The binder covers a largely helical surface of a DUF2059 domain-containing protein from Pseudomonas, where aromatic and aliphatic side chains lie among glutamines and charged residues. The binder itself is a helical miniprotein of 71 residues. All structures and effects on binding described here are computed rather than measured, and may be mistaken.

Target sequence: MRLSRSTGLRRVNTMAGLCLGLLGAVQGLALASDDKPTPVSPSSVPSSALTYVQDRHLGESLGWLGYQVASRTVTFTILVETVGRTKAQEIVQNELQYLQPHYQQAWDRNLAAAYAASFSEEELNALDVGDPPPEVAGKLRAKQREVGRDMKGRSSELLKVYVSTALDNALKKAKP

Starting binder sequence: SIDELYEKFKEELKEEGLSEFDAKIFIKSALSPAAEVLLVILGDYLDGEDKEELKKLIKEIREEYKKMEEE

Backbone model:
Amino acid sequence: MRLSRSTGLRRVNTMAGLCLGLLGAVQGLALASDDKPTPVSPSSVPSSALTYVQDRHLGESLGWLGYQVASRTVTFTILVETVGRTKAQEIVQNELQYLQPHYQQAWDRNLAAAYAASFSEEELNALDVGDPPPEVAGKLRAKQREVGRDMKGRSSELLKVYVSTALDNALKKAKP
Amino acid sequence: SIDELYEKFKEELKEEGLSEFDAKIFIKSALSPAAEVLLVILGDYLDGEDKEELKKLIKEIREEYKKMEEE
């Protein structure tokens, strides 16, 4: 039994928070499948920032992040009790992967906006090319926490809807 | 390479429930400064012990990568 799974008590705390209110809108009521996607206006996200995020594949972690959140919910515990841990992981991973294309563009645009809040177009171009001046390279290392705080604010609802939709679908598939 | 790192860490990543695809994406993130962005985003969802375990895993992956480059 892995020691990293000793977080069961901590998972309960996280699961209570996720289960009680932040995922309540998941039942397809406001999800992209029922609503015309309102694209984030391209003019509101500088093109250098979006290019940087896409060229460096910075948004690819959405699926992995979704799983980290999903695996710490009461719903995931229920799935494990119903079908076993291995199967629960497989179902949830498959749902997250299936759904990911529906959320990826908005995620990338939000991440680009978070970088644009801390970096100029010129700085982002230099980072994208891969030969930034030393002060820009240093700024990149120094600003990651601020970018993360900005991104968390921009995307917490998107992440919650993504995860809760995946968990709802997984629960439906796991029912005997 | 990412593939070589995956093979060395795959049992630990598999126990975390990551598919091979997501595990390789995690490894790519761990090797970049953007790992801090991920840690901040997850901050509301991970307790302090889980966060320290994730940081430790990132550090181990980076250390193994350095060893591979020196060989």

At the start, binder helix 2 lies against target E60, S61 and W64. Helix 3 spans two stretches of the target, one around L65 and one running from Q144 to K152, while D50 in helix 4 forms a salt bridge with target R72.

The first design, E11D+Y45S, is predicted to be deleterious. Binder position 11, in helix 1, makes no lasting contact with either side chain. Y45, in helix 3, rests on target L18 and V69, whereas serine only grazes them and R72. Loss of the ring's packing is the likelier cause, although the two substitutions are not separated.

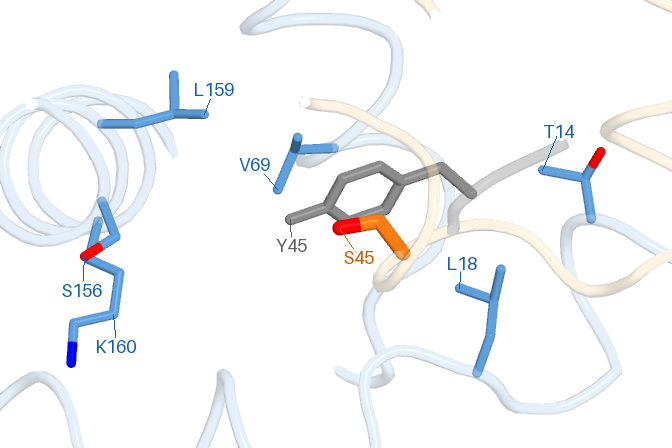
Y45S near target L18, V69 and L159, with the old side chain in gray, the new one in orange and target residues in blue. Here and below, any dashes link polar atoms that lie close in one sampled model; some don't hold up in repeat predictions, and the text doesn't count them.

V37R+L38H, also made from the starting binder, is predicted to be strongly deleterious. In helix 3, V37 originally contacts target Q144, V147 and G148, and L38 contacts target S61, W64 and L65. The variant cannot be placed reliably, so its contacts are unknown; larger, polar side chains plausibly fit these aliphatic sites poorly.

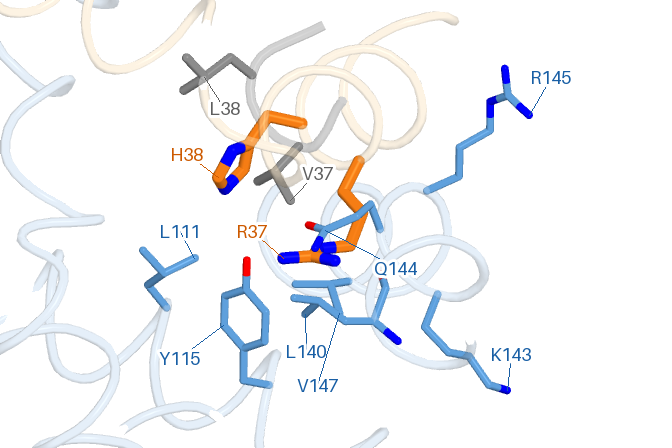
V37R+L38H laid onto the earlier pose, near target Y115, L140, Q144 and V147.

A strongly deleterious effect is also predicted for E15Y+Y45Q. E15, in helix 1, only brushes target R85, while Y45 supplies the packing on target L18 and V69. No dependable binding arrangement emerges for the variant, and the loss cannot be assigned to either substitution.

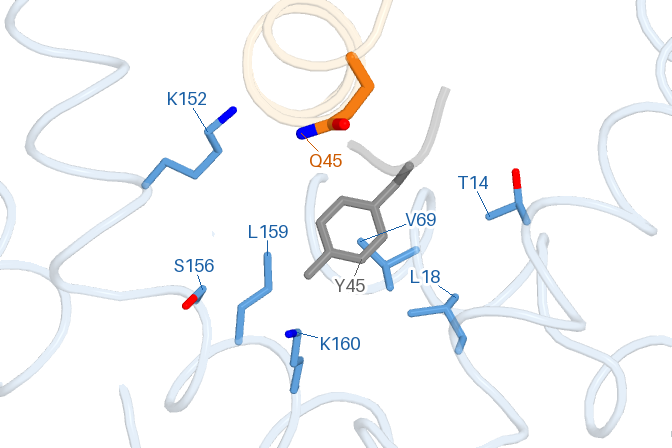
Y45Q laid onto the earlier pose, near target L18, V69 and L159.

E16I+S19N is predicted to be beneficial. In helix 1, E16 makes glancing contact with target R5 and Y67, whereas I16 forms a backbone hydrogen bond to target Q68. Loop position 19 skims target Q93 both before and after. Since the new bond involves the backbone, any contribution of the isoleucine side chain may be indirect. Both substitutions are carried forward in the best design so far.

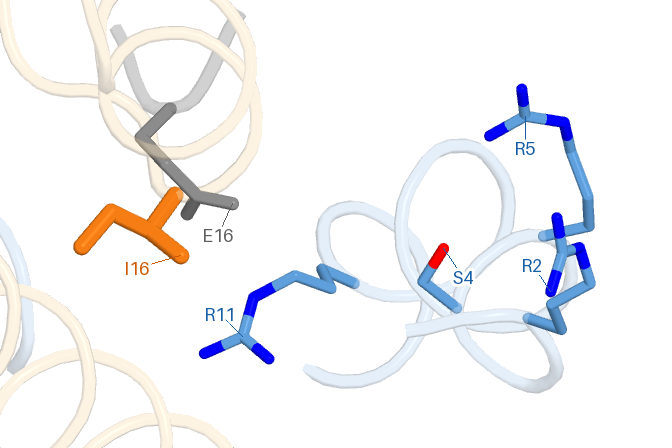
E16I beside target R2, S4, R5 and R11.

On that background, I16V+E53Y is predicted to be neutral and is not retained. Valine keeps the backbone bond to target Q68, while tyrosine in helix 4 gives up the salt bridge between E53 and target R11. Target S61 gains a hydrogen bond from binder S29 and loses its packing with binder I25. These changes may be minor or may offset one another.

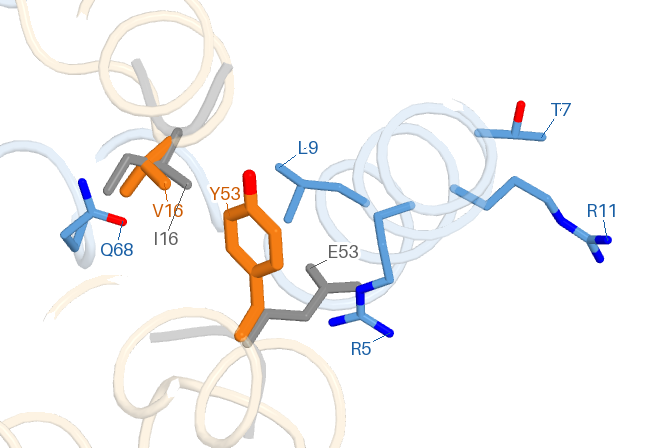
I16V+E53Y with target R5, R11 and Q68.

For P33M+E36Y, the predicted effect is deleterious. Methionine touches the same target residues as the loop proline: L140, R141 and Q144. In helix 3, tyrosine stays against target Q144 but loses the packing and salt bridge that E36 makes with target R145, and the binder shifts. Either the lost charge pair or a more flexible loop could be responsible.

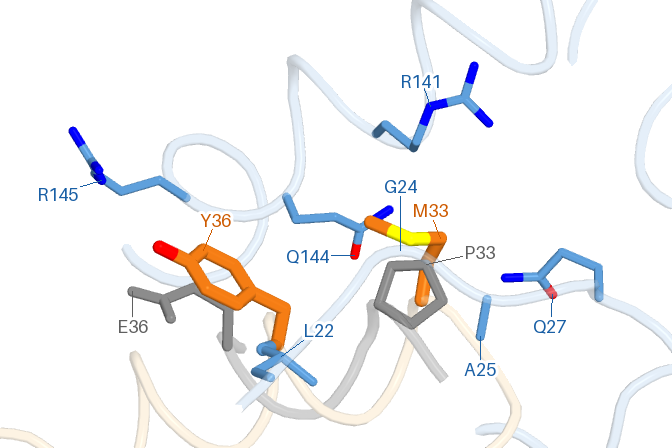
P33M+E36Y near target R141, Q144 and R145.

L38E+L42K is predicted to be strongly deleterious. Both helix 3 leucines lie on target W64 and L65, with L38 also reaching target S61 and L42 reaching target Q68. The variant has no reliable placement, probably because burying two charges against these hydrophobic side chains is costly.

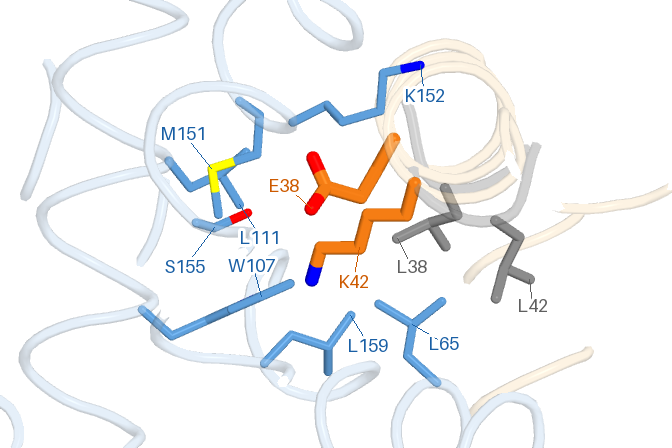
L38E+L42K laid onto the earlier pose, near target L65, W107 and M151.

The single substitution I25Q, in helix 2, is predicted to be deleterious. Isoleucine sits against target E60, S61 and W64, but glutamine makes only slight contact with E60 and W64. A branched, nonpolar side chain appears to cover this patch better than a flexible amide.

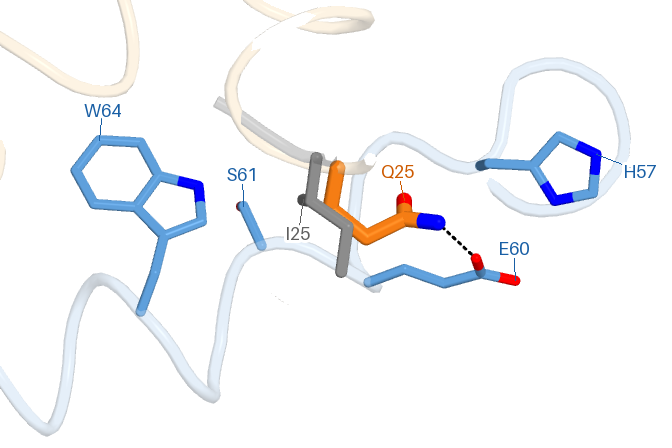
I25Q with target H57, E60, S61 and W64.

A34D+L38P is predicted to be beneficial and becomes the best design so far. In the loop before helix 3, A34 scarcely reaches the target, whereas D34 hydrogen-bonds to target Y52 and Y115 and lies against Y52, L58 and L140. A carboxylate is a good acceptor for tyrosine hydroxyls. P38 no longer contacts target S61 but keeps W64 and L65; proline is nonpolar and is often tolerated in the first turn of a helix.

Elsewhere, binder P33 and A35 gain backbone hydrogen bonds to target Q144, and binder F21 meets target Q97. Binder I25 loses target S61, V37 loses target G148, and E36 loses its salt bridge to target R145. The new hydrogen bonds plausibly outweigh these losses, but neither substitution is tested alone.

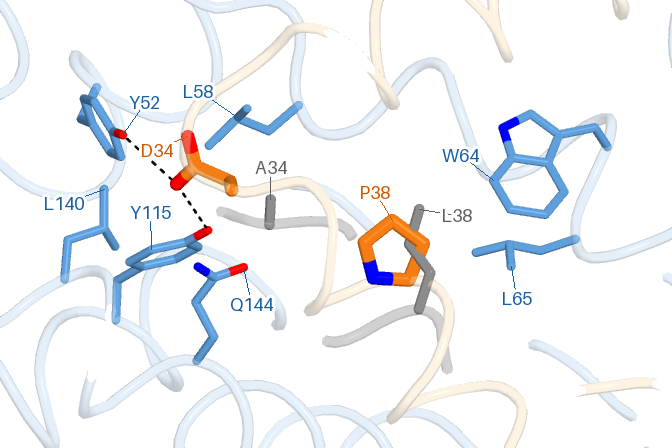
A34D+L38P among target Y52, L58, W64, L65, Y115 and L140.

Repeated on this background, I25Q is again predicted to be deleterious. Packing on target E60 and W64 dwindles to a light touch. Binder E36 regains its salt bridge to target R145 and binder D50 settles against target R72, but these gains apparently do not compensate.

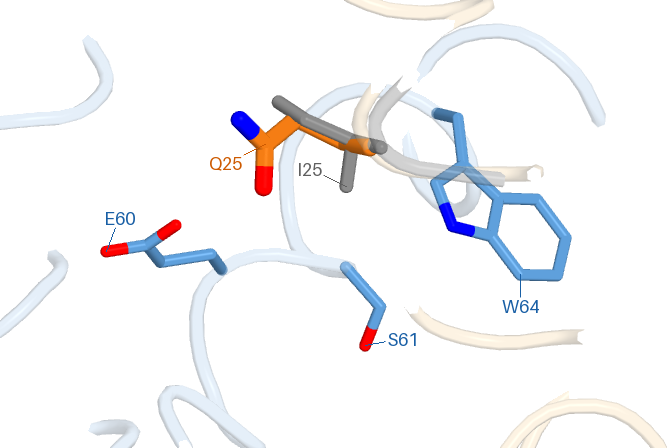
I25Q beside target E60, S61 and W64.

A beneficial effect is predicted for D22F, which is carried forward. In helix 2, aspartate contacts only target W64, while phenylalanine reaches target G63, W64, Q93, L96 and Q97. The ring probably helps by filling the space between two helical stretches of the target and removing a charge from beside the tryptophan. Binder L18 also gains target Y67, S29 gains target W64, and N19 forms a backbone hydrogen bond to target Q93, while Y45 loses a contact with target L159.

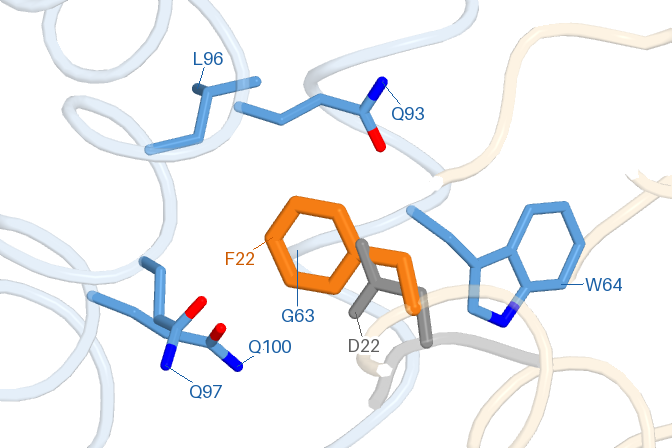
D22F among target G63, W64, Q93, L96 and Q97.

D47S is predicted to be neutral and is not kept. Neither side chain, in the loop after helix 3, has a persistent partner on the target, which fits the lack of effect. Binder L46 gains contact with target Q68 as binder S29 loses target W64.

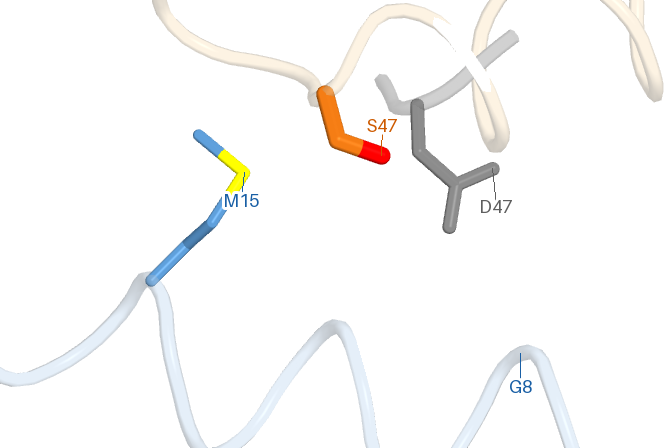
D47S with target G8 and M15.

The prediction for D34N is likewise neutral, so aspartate stays. Asparagine preserves the hydrogen bonds to target Y52 and Y115 and the packing on L58, though not on L140. Binder Y45 regains target L159, and binder S29 loses target W64. This suggests that hydrogen bonding matters more than negative charge at position 34.

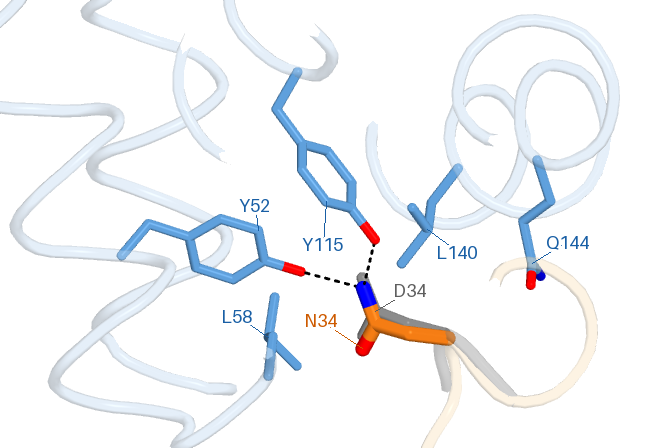
D34N with target Y52, L58, Y115 and L140.

Y45W is predicted to be neutral, and tyrosine is retained. The larger ring stays on target V69 and adds target K160, while binder L46 gains target Q68 and binder S29 loses target W64. Either aromatic residue seems adequate here.

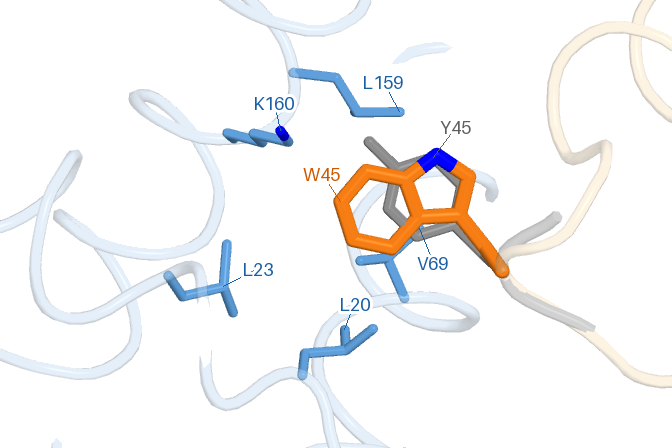
Y45W near target V69, L159 and K160, with the old binder laid onto the new pose.

E49N, in helix 4, also has a neutral predicted effect and is not adopted. Neither residue engages the target steadily. Binder S29 again loses target W64, a contact that appears to contribute little.

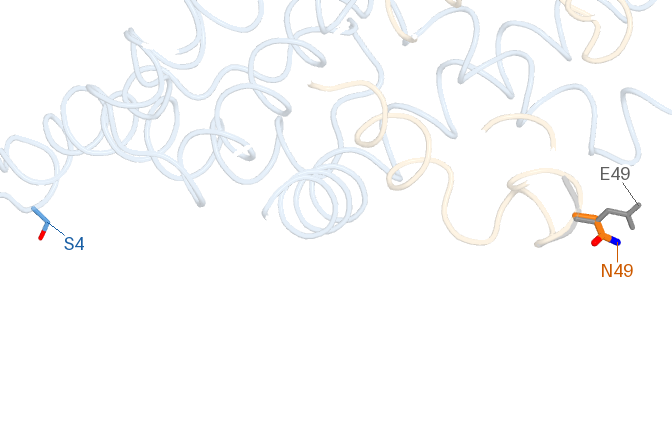
E49N with target S4.

F22S+Y45Q is predicted to be deleterious. Serine only grazes target W64 and Q93, giving up the broad packing of F22, and binder L18 loses target Y67. Binder D34 gains packing on target Y52, and binder L46 on target Q68. Because Q45 still lies on target V69, the missing phenylalanine is the likelier cause, although a contribution from position 45 cannot be excluded.

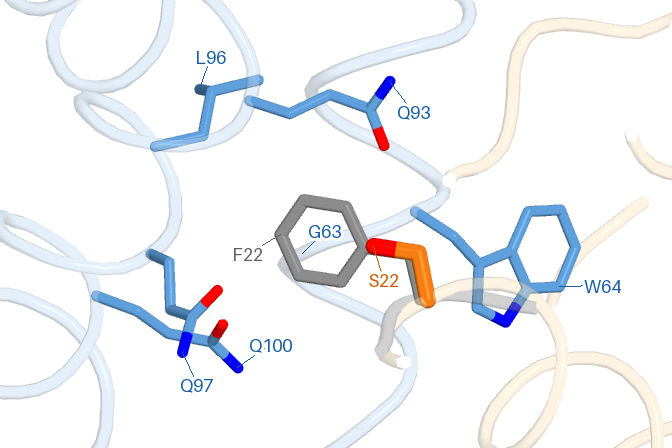
F22S among target G63, W64, Q93, L96 and Q97.

The best design overall carries E16I+S19N+D22F+A34D+L38P. Its interface is modelled with confidence, and it is predicted to be a large improvement on the starting binder.

Final binder sequence: SIDELYEKFKEELKEIGLNEFFAKIFIKSALSPDAEVPLVILGDYLDGEDKEELKKLIKEIREEYKKMEEE

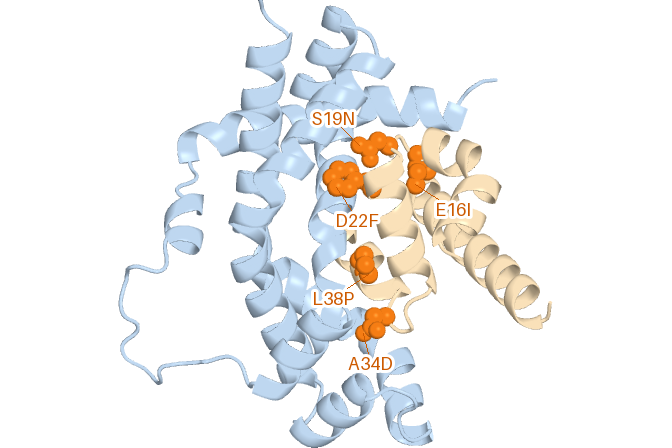
The final complex, with the target in pale blue, the binder in pale orange and side chains that differ from the start as orange spheres.

For this target, the predictions favor nonpolar coverage of W64, L65 and their neighbors: phenylalanine at binder position 22, a branched aliphatic residue at 25, and nonpolar residues at 38 and 42. They also favor aspartate or asparagine at binder position 34, hydrogen-bonded to target Y52 and Y115, an arrangement seen only together with P38. Backbone hydrogen bonds to target Q68, Q93 and Q144 accompany these contacts, as does the packing of binder V37, V40 and I41. Tyrosine or tryptophan suits position 45, while positions 47 and 49 tolerate the uncharged polar residues tried. The predictions argue against glutamine at 25 and, on the evidence of paired substitutions only, against serine at 22, serine or glutamine at 45, P33M+E36Y, and especially charged or bulky polar side chains at 37, 38 and 42.